# A nanobody on the strands of an Oryzias galectin

The binder covers a patch of beta strands and adjoining loops on a galectin from Oryzias, where hydrophobic side chains mix with charged ones and accessible backbone. All structures here are predictions, and the binding verdicts come from evaluating them rather than from measurement.

Target: MAPNMVIQNMPFKVGQTVAIAGTNTPNAANFSVNIGHNDENYALHLNPRFDACGQRNTIVCNSLEKGCWKEEVFPGGFGFFKGKNFKIIIKLTCGGFLITLPDGFQFTFPNRLHSDEYSYFCFVGDVSIRSVEIY

Starting nanobody: QVQLQESGGGLVQAGGSLRLSCAASGRDFSDYFFGWYRQAPGKERELVATINIKGRTGYADSVRGRFTIARDNAKNTVYLQMNSLNPEDTAVYYCNAGRFDDWVVPLEEYWGQGTQVTVSS

Here is the predicted structure of the unmutated complex.
Amino acid sequence: MAPNMVIQNMPFKVGQTVAIAGTNTPNAANFSVNIGHNDENYALHLNPRFDACGQRNTIVCNSLEKGCWKEEVFPGGFGFFKGKNFKIIIKLTCGGFLITLPDGFQFTFPNRLHSDEYSYFCFVGDVSIRSVEIY
Amino acid sequence: QVQLQESGGGLVQAGGSLRLSCAASGRDFSDYFFGWYRQAPGKERELVATINIKGRTGYADSVRGRFTIARDNAKNTVYLQMNSLNPEDTAVYYCNAGRFDDWVVPLEEYWGQGTQVTVSS
Repeated sequence: MAPNMVIQNMPFKVGQTVAIAGTNTPNAANFSVNIGHNDENYALHLNPRFDACGQRNTIVCNSLEKGCWKEEVFPGGFGFFKGKNFKIIIKLTCGGFLITLPDGFQFTFPNRLHSDEYSYFCFVGDVSIRSVEIY
Repeated sequence: QVQLQESGGGLVQAGGSLRLSCAASGRDFSDYFFGWYRQAPGKERELVATINIKGRTGYADSVRGRFTIARDNAKNTVYLQMNSLNPEDTAVYYCNAGRFDDWVVPLEEYWGQGTQVTVSS
């Protein structure tokens, strides 16, 4: 599926936090927030699934490395609602991503690409993005 | 804003138990989600356990089944029950509180000063 939005050349560095505000479509099946170097290299694929790929109300995380998906992680939580606004908070550390879901559930995902900076963002699926703020 | 104070740390033998408490002072305790983090010497601070505003909990794989996070909104306190402790659990444990905020920063966040847990073999 082609991305709804791509942001390039927006540096996101170790020690920084990105806040992503958006809205899920009324009949959402899933969407993803992707952070990496380019469309073949995602350090973070954050994929909330309402009902997709045999998963219901499940967060799936992975990395994409030279076009190849790696080991999926199922951290728990969810906190998204069809047709509703959300905010996701992601902090980049040396060890990985600290993610805060809209319901306040937090988890970490390892920094498998081992970079201290990522500048490529893309947003795919049943979502409309209102803002992306690095601070 | 919120001030956080951890207590309950100490020295314990491997296989033992400790209960950490995080007392929160300030307003609106029930609006905050909480986490316990730990930092061993020479390592990054890592998330150990989380509890959201509705009481949903999550755990790092290394502690799942051994640690339990809980919150008591009436006492403005968050707990971490730590069972079956091993030397790898030795660290300073920090309480963290968070709340979404739309007008200054997206996430309002507070940290305690930490409490030392030392597990001897």

Numbering is sequential along each chain, without an antibody scheme. Each candidate adds two binder replacements to the best design so far, initially the starting nanobody.

## The centre of the interface

The first candidate combines F33I in CDR1 with F100Y in CDR3 and is predicted to impair binding severely. Originally, F33 rests on target T100, G104 and Q106, and F100 on target K87, I89 and P102. Disturbing both patches may be too much, but no reliable pose emerges to confirm this.

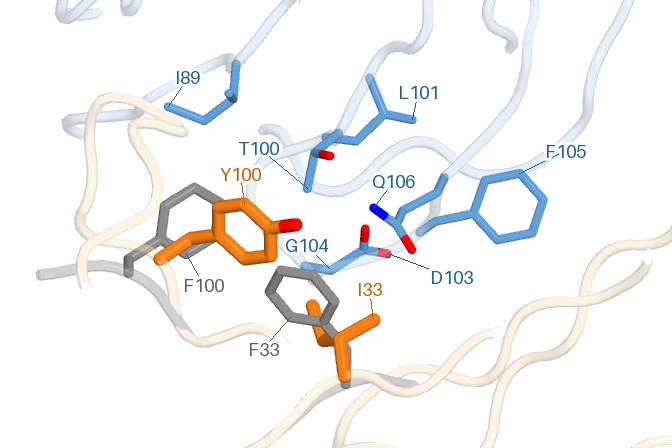
F33I and F100Y overlaid on the earlier pose near target I89, T100 and Q106, with old side chains gray, new ones orange and target residues blue. In every panel, a dashed line is a polar contact in that particular model; the text counts only contacts that most of the models share.

With T57I and G58K in CDR2, the modelled interface deteriorates sharply. Both original residues only graze target F105, and the variant cannot be placed reliably, so contacts leave this unexplained.

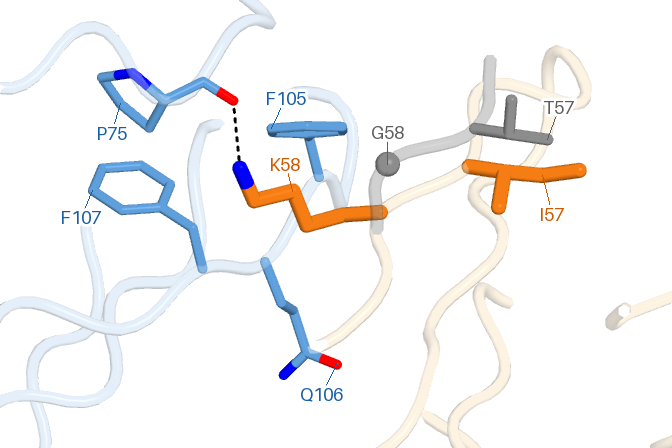
G58K and T57I beside target F105, Q106 and F107.

Pairing T50G in CDR2 with L107S in CDR3 is expected to hurt badly. T50 lies against target F105 and Q106, and L107 covers target I89. No dependable pose remains, plausibly because both replacements remove packing surface.

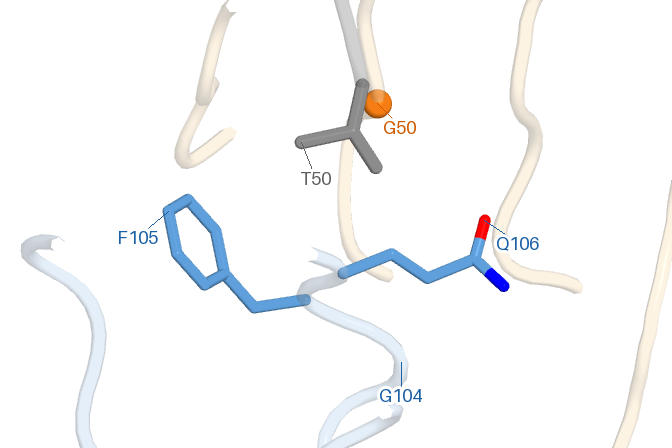
T50G beside target G104, F105 and Q106.

G35L in CDR1, together with T57A, underperforms heavily in silico. G35 just brushes target Q106, and the new placement is uncertain. Leucine may not fit where glycine sits, though T57A could also be responsible.

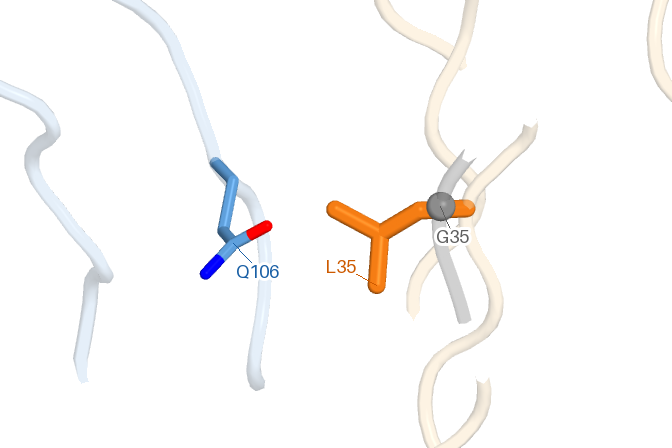
G35L next to target Q106.

## CDR3 and the strands beneath it

F100Y with P106D is predicted to be very damaging. Binder P106 normally sits on target A19 and Y135, a largely nonpolar spot that probably suits aspartate poorly. Without a trustworthy pose, the two effects cannot be separated.

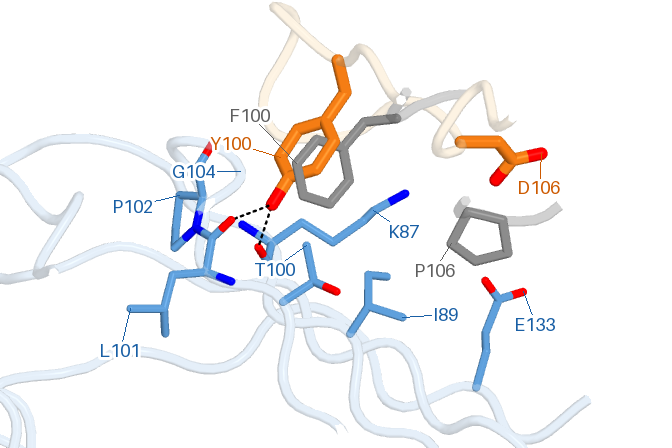
F100Y and P106D near target K87, I89 and E133.

G58N with P106L is predicted to be tolerated, leaving things about level. N58 packs against target F105 and hydrogen bonds to the target's Q106 backbone. L106 keeps target Y135, while binder V105 takes over target A19. Binder V104 gains a backbone hydrogen bond to target K87, but binder D102 loses its salt bridge to that lysine. Gains and losses seem to cancel, and the starting design stays.

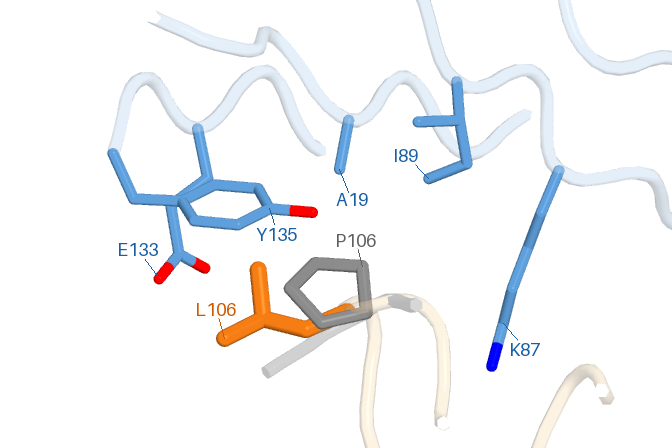
P106L near target A19, I89 and Y135.

The candidate carrying F100W and V105L is expected to hurt. W100 keeps the phenylalanine's partners, adds target T100 and hydrogen bonds to the target's P102 backbone. L105 reaches target A19, K87 and E133, where valine has no steady contact. However, the D102 salt bridge disappears and binder P106 leaves target A19, suggesting that the added bulk displaces useful neighbours.

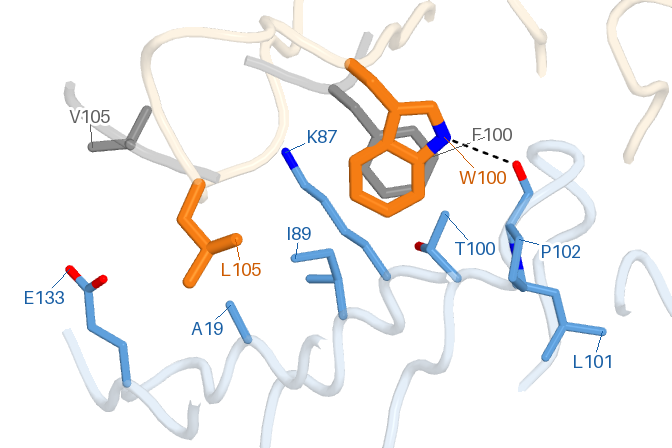
F100W and V105L among target A19, K87, P102 and E133.

## CDR1 and CDR2 around target residues 100 to 106

F33S plus T50Y is predicted to impair binding greatly, and yields no credible pose. Both positions originally touch target Q106. Serine gives up the ring's packing surface, while tyrosine may crowd the space that threonine fills.

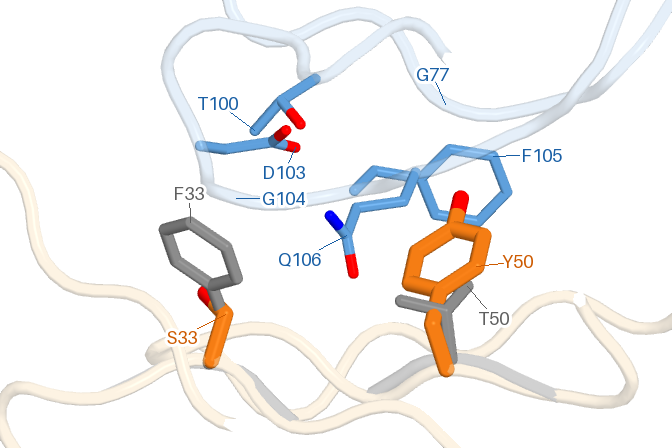
T50Y and F33S overlaid on the earlier pose near target G104, F105 and Q106.

After R56V and T57F in CDR2, the modelled interface deteriorates. The long R56 side chain spans target G77 and F105, whereas valine reaches only F105. F57 grazes that ring just as threonine does, apparently offering no compensation.

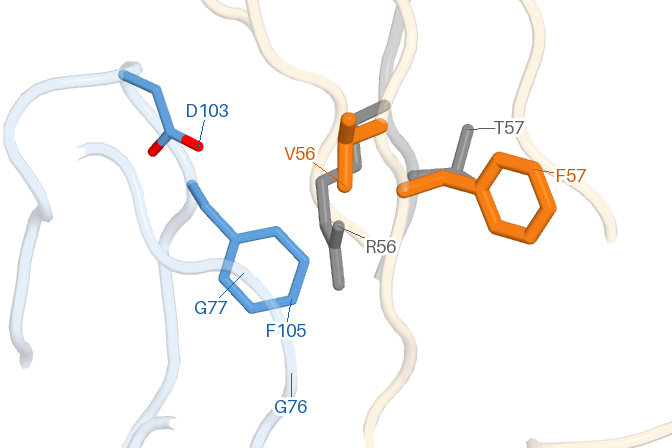
R56V and T57F near target G77 and F105.

F33Y with R56Y underperforms in silico. The nanobody adopts a different pose, with Y33 on target R130 and S131, and Y56 on target N9, M10 and P11. Neither position keeps its original partners, so these contacts say little about fit at the original site.

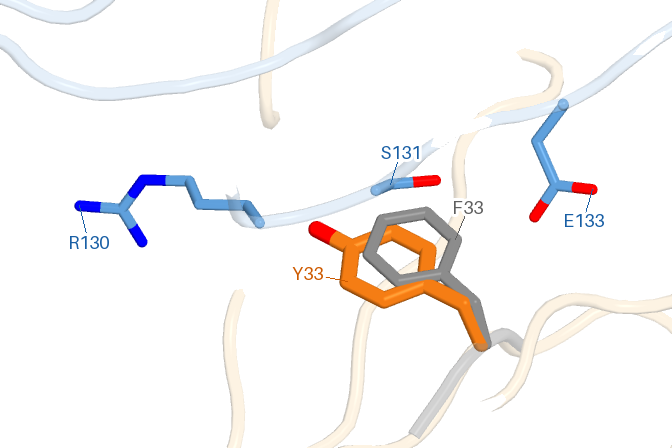
F33Y near target R130, S131 and E133, with the old binder overlaid on the new pose.

Combining F33I and F100Q is expected to hurt considerably. As in the first candidate, both phenylalanines go and the complex cannot be modelled reliably. Losing their broad nonpolar surfaces together is a possible cause.

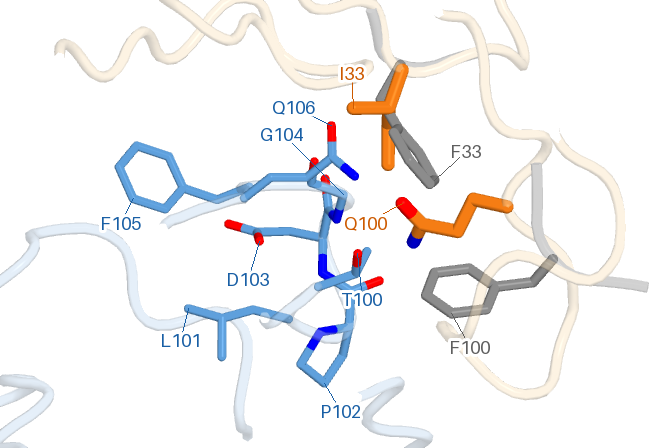
F100Q and F33I overlaid on the earlier pose near target T100, P102 and Q106.

G35R with T57G is predicted to be highly damaging, with no settled pose. The original residues hardly touch the target, so the cause may be crowding by arginine or a more flexible CDR2.

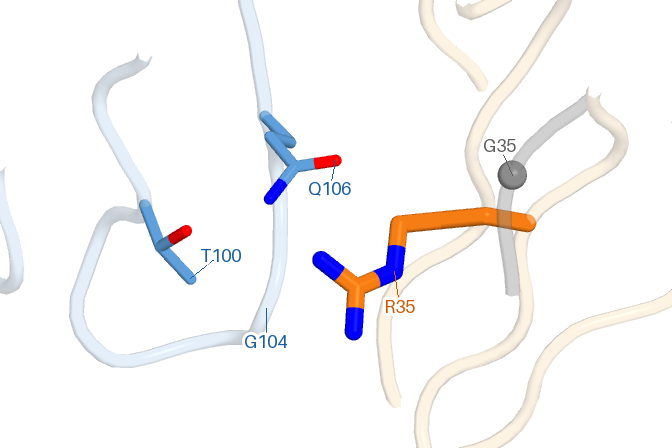
G35R near target T100, G104 and Q106.

## The CDR2 and CDR3 sides of the site

G58N together with F100Q outperforms the starting design in silico. N58 again meets target F105 and the Q106 backbone. Q100 gives up target I89 but stays on target P102, and its amide can hydrogen bond, here to the backbone of target K87 and L101. Binder V104 and L107 gain backbone hydrogen bonds to target K87 and Y135, respectively, and binder V105 meets target E133.

These gains apparently outweigh losing the D102 salt bridge and some packing by binder L47 and T50. The result also suggests that F33I contributes to the earlier F100Q setback. Both replacements are carried forward in the best design so far.

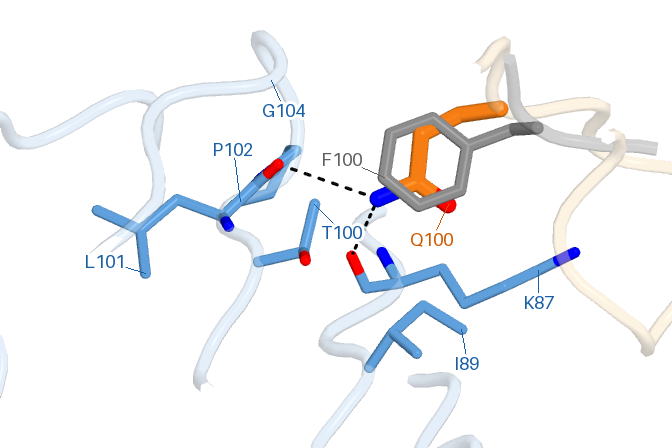
F100Q among target K87, I89, L101 and P102.

On this new background, N52Y and T57Y are predicted to impair binding drastically. Binder N52 in CDR2 hydrogen bonds to target D103 and fits against target G104. A bulky ring probably cannot reproduce that close polar fit, although there is no reliable pose to check.

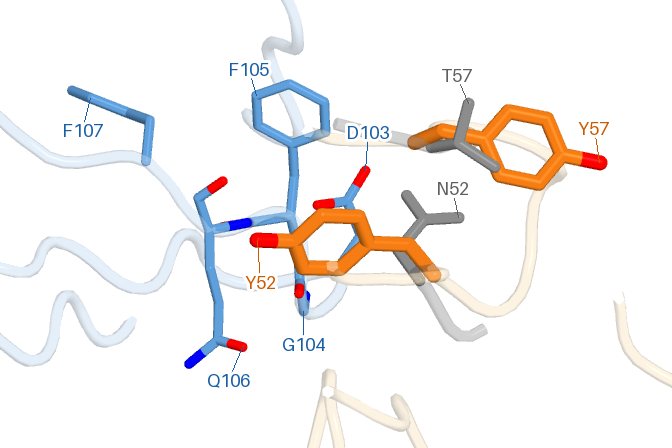
N52Y and T57Y overlaid on the earlier pose near target D103, G104 and F105.

With F33Y and V105L, the modelled interface deteriorates markedly. Y33 keeps target T100 and G104 but loses Q106. L105 trades packing on target E133 for a backbone hydrogen bond to target K87, while binder D101 and V104 lose theirs. Binder P106 also leaves target Y135. CDR3 seems to shift unfavourably, despite binder W103 reaching target N85 and R130.

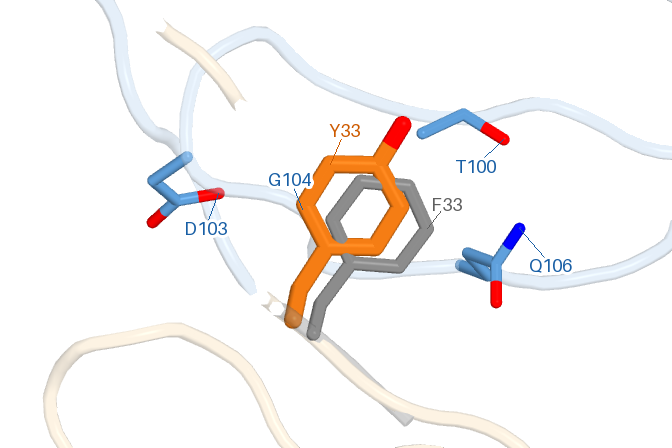
F33Y beside target T100, G104 and Q106.

I53R and N58F, both in CDR2, are predicted to be tolerated without real gain. R53 only skims the target loop around D103. F58 packs against target F105 and F107 but cannot keep asparagine's hydrogen bond to the target's Q106 backbone, which binder T50 now supplies. Binder Q100 loses its bond to target K87. The exchange looks even, and neither replacement is kept.

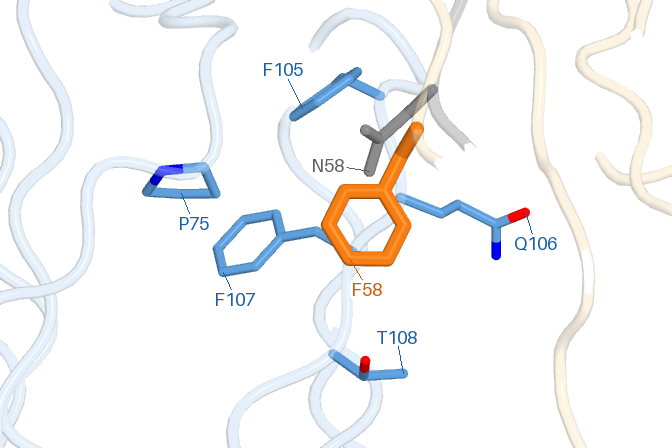
N58F beside target F105, Q106 and F107.

Q100I with D102Y in CDR3 is expected to help substantially. I100 exchanges glutamine's hydrogen bonds for nonpolar packing on target K87, I89 and P102. Binder D102 has no steady contact on this background, whereas Y102 lies against target A21, N85, F86 and R130. It also hydrogen bonds to R130 and, through its backbone, to target K87. Binder W103 and V105 gain target R130 and Y135, respectively. Tyrosine's broad ring and polar tip plausibly suit this mixed patch, but the credit belongs to the pair, and both are kept.

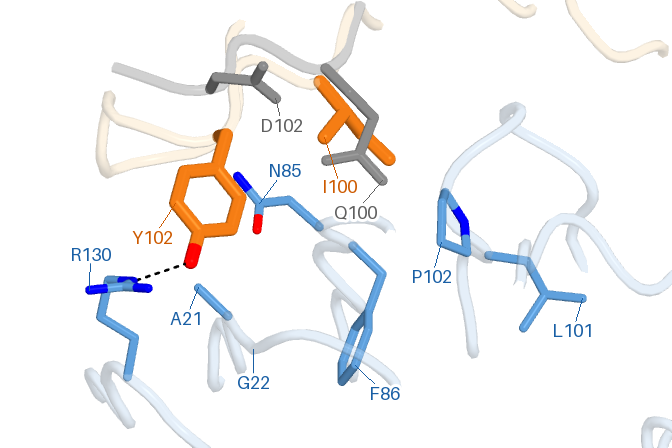
Q100I and D102Y near target A21, N85, F86, P102 and R130.

## What this surface wants

That last candidate is the overall best. It carries G58N, F100I and D102Y relative to the start, far outperforms it in silico, and has a confidently predicted interface.

Final nanobody: QVQLQESGGGLVQAGGSLRLSCAASGRDFSDYFFGWYRQAPGKERELVATINIKGRTNYADSVRGRFTIARDNAKNTVYLQMNSLNPEDTAVYYCNAGRIDYWVVPLEEYWGQGTQVTVSS

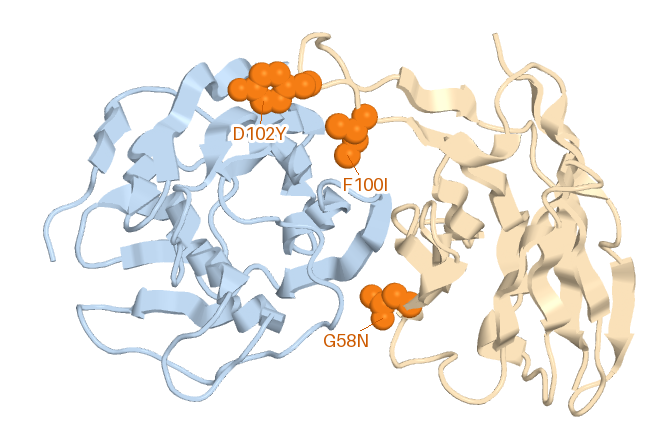
The final complex, with the target pale blue, the binder pale orange and side chains that differ from the start as orange spheres.

Around target residues 103 to 106, the predictions favor keeping binder F33 and T50 for packing, N52 for a compact polar contact, and R56 for reach. Binder position 58 accommodates asparagine or phenylalanine against target F105.

In CDR3, they favor isoleucine at 100 over target I89, paired with tyrosine at 102 reaching target R130. Backbone hydrogen bonds to target K87 and the nonpolar binder residues V105, P106 and L107 complete this side, while the original salt bridge appears dispensable.

The predictions argue against replacing binder F33 or T57, enlarging G35, or introducing V105L. Every candidate with such a change does worse, although each also carries a second replacement, so none is individually proven to be the cause.